# Reshaping a minibinder for MjaVIP

How does a small helical protein cover oily side chains while accommodating the charges beside them? That was the problem posed by this site on MjaVIP, a putative type II restriction enzyme from Methanocaldococcus jannaschii. Its helices and loops mix leucine, isoleucine and phenylalanine, which favor burial, with glutamate, lysine and arginine, which need water or a polar partner.

Target sequence: MLHFGGFIMEINHISKILEKEREEYIRNKVEEYLKQGFSKDDAVNKANQSWRTYIGHRIQDVIYNLLKKFLKDSGLKVTTDKALNNRNLPEELDKVKRLIAINYGEYLFLPDADVIVYKVENNDIKIIAIISVKNSFRERRFETTYWKLKLKESPVTSHIKVFLATPDKDNEISYKCPNGKPKKMRIILEYELDGIYFLKEDFEETEKAKHFGKIVEDIIEISKKL

Starting binder, 87 residues: SEEEIREKVEELAKRAEEAKDPETVIKIVRRLAEIAEESKDPELVRKIIRELLKIAEKSRDPEMVLEILLILFLLMIERWYERKREE

Structure prediction before any mutation:
């Protein structure tokens, strides 16, 4: 399996620009927080958190738009958990929401799903996959695996594929330990999830852990089996 | 015509370099992306990519830089799938 030659080169260039922008963003935010009266240590912590939130939303937007664009010709539709939380849902999205919701007695929750792929056949809706986007695994490390396990508990949702998309910038799941064994977090995520798609060039590639560029083809193939 | 499209790309690139507000630049960036998406001319697509990278390198607006990089990412993915289909 080989990378896109030109594609990989452009991705590496993009990474350098993003790193430069991160530095500039952090500097500007620290200055902003200092003007608001925060200590230097607090301002730095807030600026780093602000950056992580900002870039996470941008990566989610990329994934949503990419899937929407490339899955359209295959008869697949794409929505987001944000869209499903609107009060006045169109009938189609209301059905999507009901089909993925998990019942906790008096409460109904949506799984942690940034992007949801579904199809409509004969007025029936079938949920194909959900994609969770994680920039970092410092907090809520196994939240995505929890939602996969909950979806498996019901025959109505057990077919739904759960994917993780991540730049894994801090290399928390990309590489093996020095002793040659995969990291515990990588082992659990790869075992429980249906796939991990990396938004970077270098990582330990396996049948379930792939370059993000493969996600469209994989989703299309899955949809044909349903 | 292909010549008219190339002239449009040159015009848009010049306007993006001269524009002062991020909203105008983002609109131009999106228009360049649309031209690249619809184009069957690999030379034109490469030229548009270079122009988008120039805009990103000169910009002091982090949101604009990220938008351009996301557009470039989508364009590269799209071109990969188009080549795959032709095989």

All structures and binding outcomes here were computed, not measured. At each step, a script mutated the parent, meaning the best binder so far.

## Step 1: Ser59Ala, Tyr81Arg and Lys84Glu

With Ser59Ala in a loop and Tyr81Arg and Lys84Glu in helix 4, the design was expected to bind as poorly as the start. Neither could be placed reliably on the target, leaving no contacts to compare. The start remained the parent.

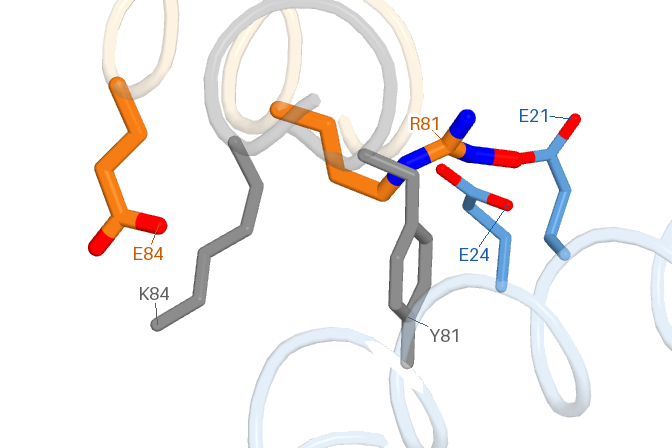
Tyr81Arg and Lys84Glu with target Glu21 and Glu24, the old binder overlaid on the new pose (old side chains gray, new ones orange, target residues blue). Dashes in these pictures mark polar contacts in a single prediction; a bond that most other predictions lack is treated as absent in the text.

## Step 2: Leu74Glu, Ile77Phe, Glu78Arg, Arg79Ala and Tyr81Arg

Rewriting helix 4 with Leu74Glu, Ile77Phe, Glu78Arg, Arg79Ala and Tyr81Arg left predicted binding equally poor. Despite the rearranged charges and a new aromatic ring, no dependable binding mode emerged, and the set was dropped.

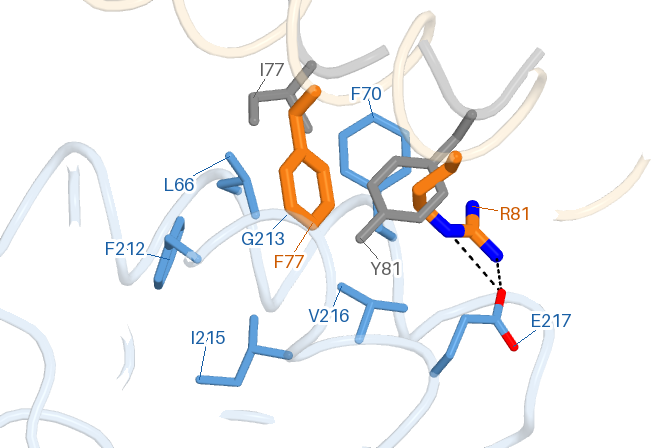
Ile77Phe and Tyr81Arg with target Leu66, Phe70, Val216 and Glu217.

## Step 3: Leu74Met and Met76Leu

Leu74Met and Met76Leu made no difference to expected binding. Exchanging these two hydrophobic side chains in helix 4 left the binder's placement uncertain, so the parent stayed.

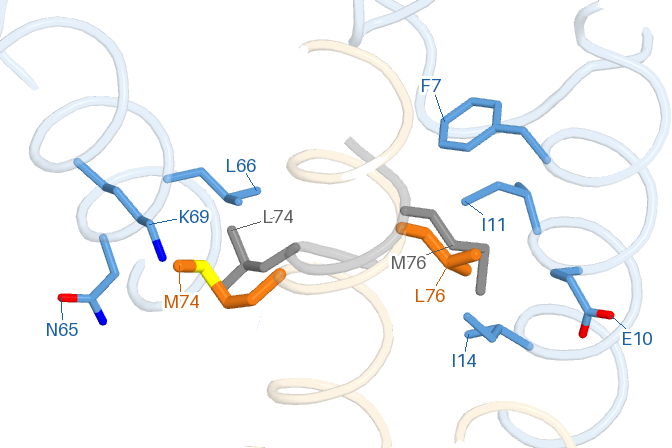
Met76Leu and Leu74Met with target Phe7, Ile14, Asn65 and Leu66.

## Step 4: Leu66Phe, Ile77Phe and Lys84Glu

The design carrying Leu66Phe, Ile77Phe and Lys84Glu, all in helix 4, was expected to be a far stronger binder and became the parent.

It now had a well-defined position. Binder Phe66 lay against target Leu18, Glu21, Tyr54, Ile55 and Arg58. Three turns along, Phe77 met target Phe4, Leu66, Phe70, Gly213 and Val216, while Glu84 found no consistent partner. The two rings plausibly anchored the helix in separate, largely hydrophobic patches. Ile77Phe and Lys84Glu had each appeared earlier without helping, but this step alone could not divide the credit.

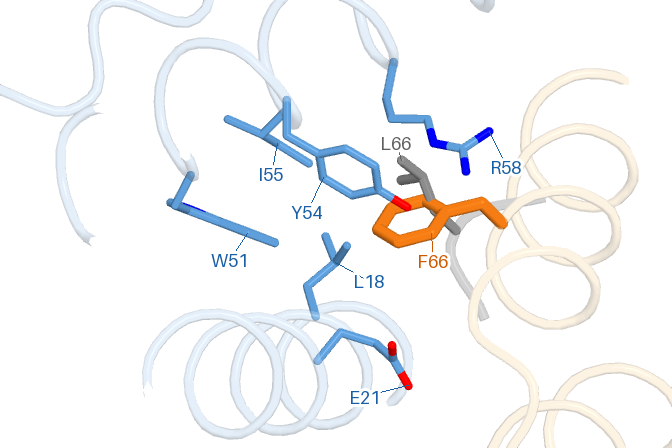
Leu66Phe with target Leu18, Tyr54, Ile55 and Arg58.

## Step 5: Glu57Gln and Arg83His

Glu57Gln in helix 3 and Arg83His in helix 4 gave what was predicted to be a far weaker binder, and both were discarded.

Binder Glu57 had hydrogen-bonded to target His13, touched Ile17 and made a backbone hydrogen bond with Lys20. Binder Arg83 had lacked a lasting contact. After the mutations, the binder could no longer be placed reliably. Losing the charge beside target His13 is the likelier cause, although neither mutation was tested alone.

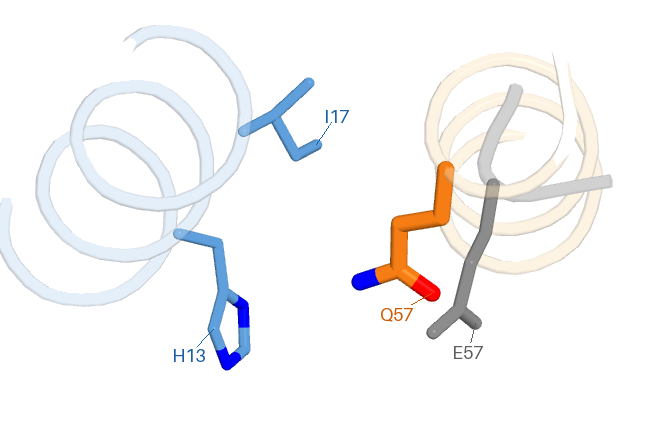
Glu57Gln with target His13 and Ile17.

## Step 6: Ile71Leu, Leu74Met, Arg79Ala and Tyr81Arg

Expected binding stayed about level with Ile71Leu, Leu74Met, Arg79Ala and Tyr81Arg, so this helix 4 set was not kept.

Arg81 preserved the tyrosine's contacts with target Phe70 and Val216 and added a salt bridge to Glu217. Ala79 settled against target Phe4 and Phe7, where arginine had only grazed Phe7. Position 74 shifted from target Leu66 to Asn65, and position 71 stayed off the interface. Meanwhile, binder Arg46 lost its hold on target Gly6, Phe7 and Glu10, perhaps cancelling the gains.

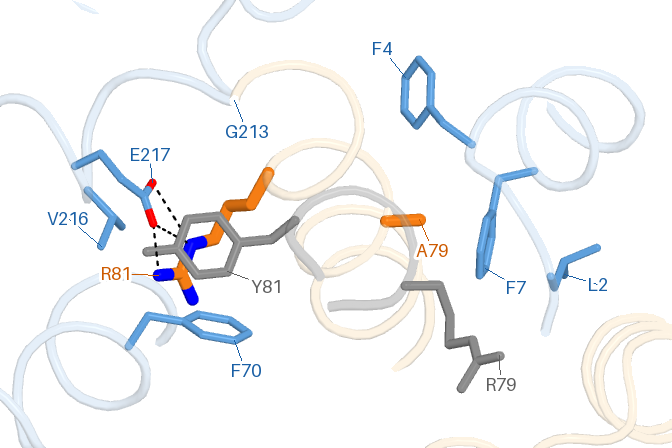
Tyr81Arg and Arg79Ala with target Phe4, Phe7, Phe70 and Glu217.

## Step 7: Phe73Trp, Met76Leu and Tyr81Arg

Combining Phe73Trp, Met76Leu and Tyr81Arg in helix 4 produced a design expected to be a stronger binder. All three were carried forward.

Arg81 again paired with target Glu217. Trp73 retained only target Val62 from the phenylalanine's wider contacts, and Leu76 kept target Phe7 but let go of Phe4. Elsewhere, binder Phe77 reached target Phe212, and binder Trp80 reached target Leu199 and His211. The helix may have seated better overall, since the same salt bridge had accompanied no net gain in step 6.

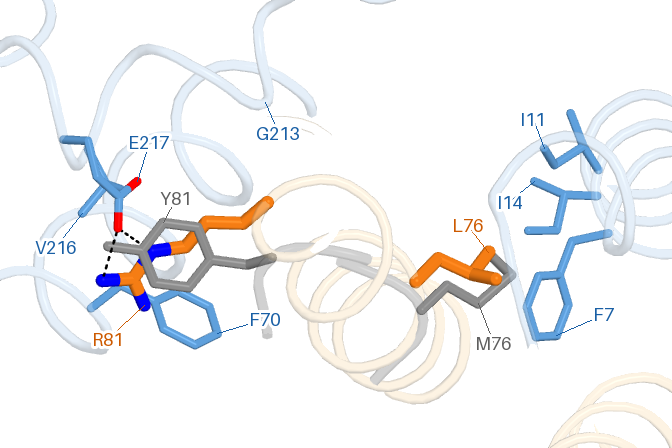
Tyr81Arg and Met76Leu with target Phe7, Phe70, Val216 and Glu217.

## Step 8: Leu74Tyr

Leu74Tyr alone was expected to make a much weaker binder and was rejected.

The tyrosine kept leucine's contact with target Leu66, added Phe70 and hydrogen-bonded to Lys69. However, binder Glu37 lost its salt bridge to that lysine, and binder Arg81 lost packing against target Phe70 and Glu217. The bulky, rigid ring on helix 4 probably gained its contacts at the expense of more useful ones.

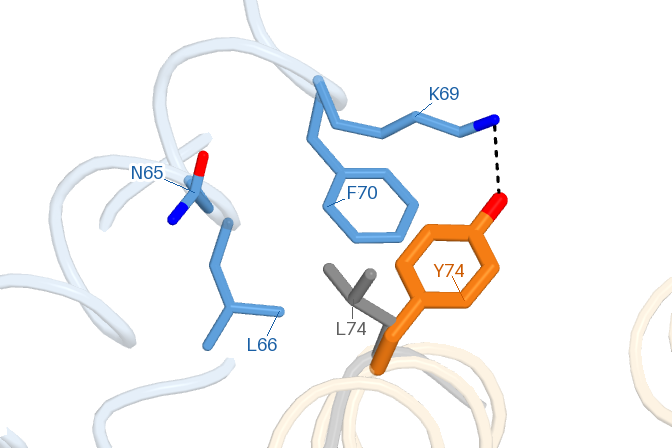
Leu74Tyr with target Asn65, Leu66, Lys69 and Phe70.

## Step 9: Ser59Ala

On its own, Ser59Ala left predicted binding essentially unchanged, and the parent stood. Neither serine nor alanine engaged the target consistently from this loop, which suggests the hydroxyl mattered little.

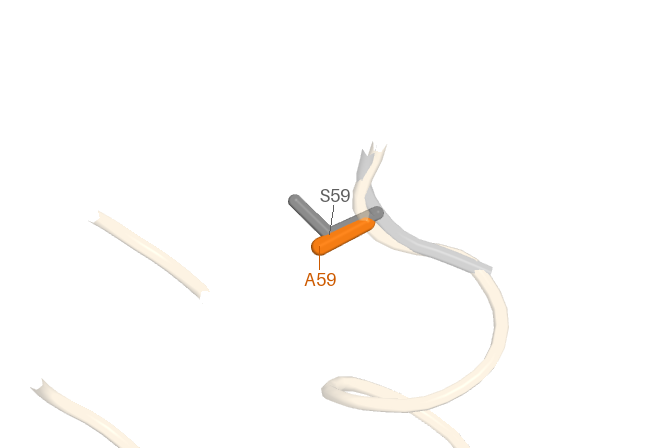
Ser59Ala, with no target residue near enough to draw.

## Step 10: Ser59Ala, Leu74Met and Arg79Ala

A slightly stronger binder was expected from Ser59Ala, Leu74Met and Arg79Ala together, and this design became the parent.

Where Leu74 had touched only target Leu66, Met74 spanned Asn65, Leu66 and Lys69 on that target helix. Its flexible chain may have fitted where tyrosine's ring was disruptive. Ala79 rested on target Phe7, which arginine had merely brushed, and Ala59 stayed clear. The small gain cannot be assigned to one mutation, and Leu74Met and Arg79Ala had brought no net benefit in step 6's combination.

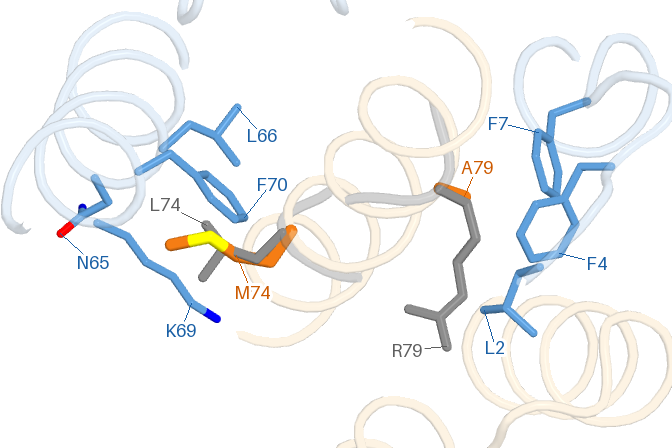
Leu74Met and Arg79Ala with target Phe7, Asn65, Leu66 and Lys69.

## Step 11: Ile71Leu and Glu82Lys

The variant with Ile71Leu and Glu82Lys was expected to bind about as well as the parent and was not adopted. Neither helix 4 position held onto the target before or after, which probably explains why even a charge reversal was tolerated.

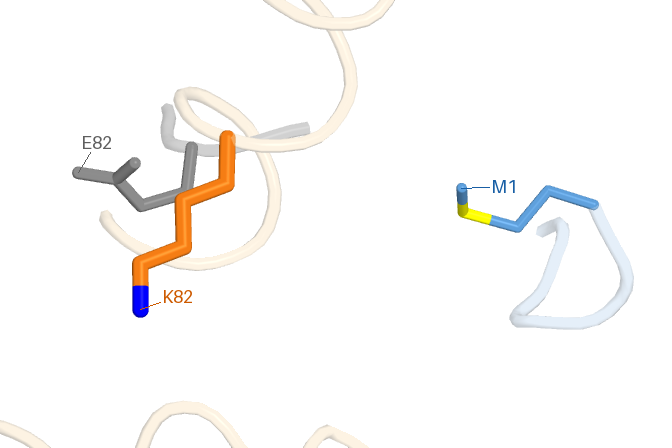
Glu82Lys with target Met1.

## Step 12: Leu53Val

Leu53Val, in helix 3, made for a far weaker predicted binder, so leucine stayed.

Leu53 had reached target Glu10, His13 and Ile14, whereas valine reached only His13. The salt bridge from binder Arg46 to target Glu10 also disappeared, as did the backbone hydrogen bond between binder Glu57 and target Lys20. Valine is shorter and branches closer to the backbone, so it probably loosened this helix's fit despite being hydrophobic too.

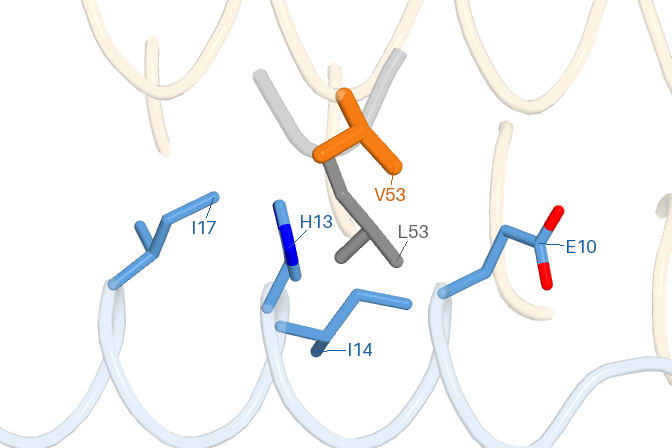
Leu53Val with target Glu10, His13, Ile14 and Ile17.

## Step 13: Phe66Leu, Ile71Leu and Glu82Lys

With Phe66Leu, Ile71Leu and Glu82Lys, the design was expected to be a far weaker binder and was set aside.

Binder Leu66 kept target Arg58 but lost the ring's contacts with Leu18, Tyr54 and Ile55. The other two mutations remained off the interface and had been harmless in step 11, which singles out Phe66Leu. Leucine was apparently too small to span this patch.

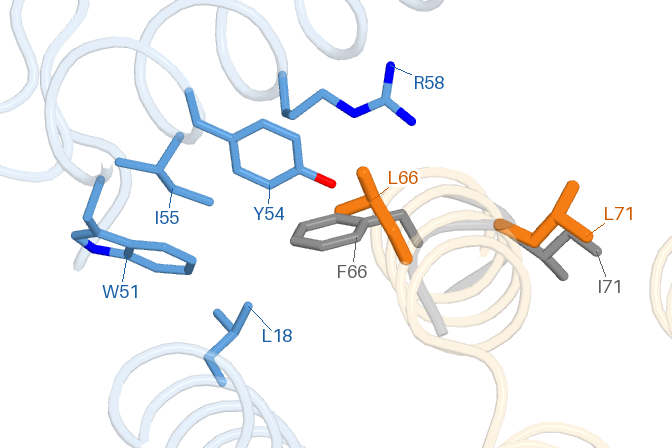
Phe66Leu and Ile71Leu with target Leu18, Tyr54, Ile55 and Arg58.

## Step 14: Val65Asn, Trp73Leu and Glu86Phe

Predicted binding weakened sharply with Val65Asn, Trp73Leu and Glu86Phe in helix 4, and none was retained.

Trp73 had bridged target Ile14, Val62 and Leu199, but leucine touched only Ile14. Asn65 replaced valine's packing against target Glu21 with a hydrogen bond, and Phe86 found target Phe4 where glutamate had no regular partner. Binder Arg46 also switched to target Phe4, abandoning Gly6, Phe7 and Glu10. Losing the large ring is a plausible cause, though the mutations were not separated.

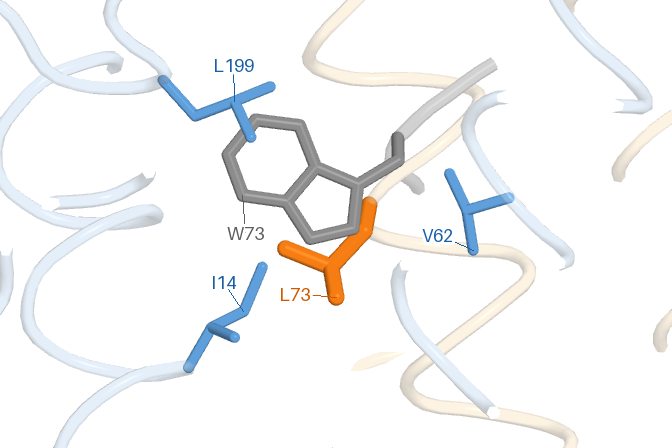
Trp73Leu with target Ile14, Val62 and Leu199.

## The resulting design

The best design came from step 10 and was expected to be a far stronger binder than the start. It carried Ser59Ala, Leu66Phe, Phe73Trp, Leu74Met, Met76Leu, Ile77Phe, Arg79Ala, Tyr81Arg and Lys84Glu.

Final sequence: SEEEIREKVEELAKRAEEAKDPETVIKIVRRLAEIAEESKDPELVRKIIRELLKIAEKARDPEMVFEILLILWMLLFEAWREREREE

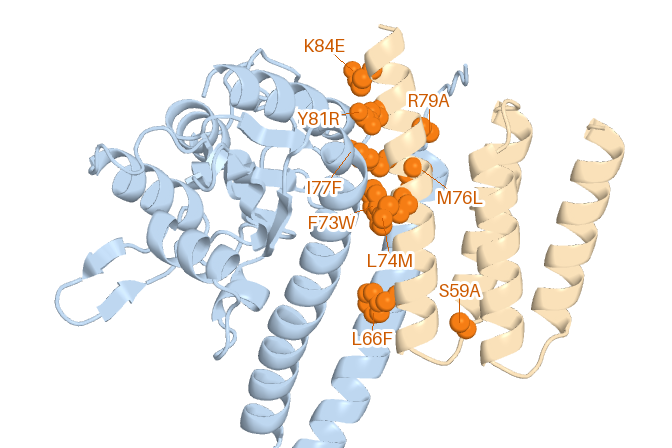
The final complex, with the target pale blue, the binder pale orange and side chains that differ from the start as orange spheres.

## What MjaVIP wants from a binder

The predictions favored an aromatic face on binder helix 4. The clearest case was Phe66, against target Leu18, Tyr54 and Ile55. Binder Trp73 and Phe77 extended that face, though both arrived in groups, and the unmutated Trp80 continued it. Flexible Met or Leu suited position 74. On helix 3, the predictions favored leucine's reach at 53 and probably glutamate at 57.

Complementary charges bordered this modelled core: binder Arg46 and Arg50 paired with target Glu10, binder Glu37 with target Lys69, binder Arg81 with target Glu217, and binder Glu84 with target Lys214. Binder positions 59, 71 and 82 tolerated the changes tried.

The predictions argued against shrinking the side chains at binder positions 53, 66 and possibly 73, and against tyrosine at 74, whose added contacts came with the loss of a neighboring salt bridge.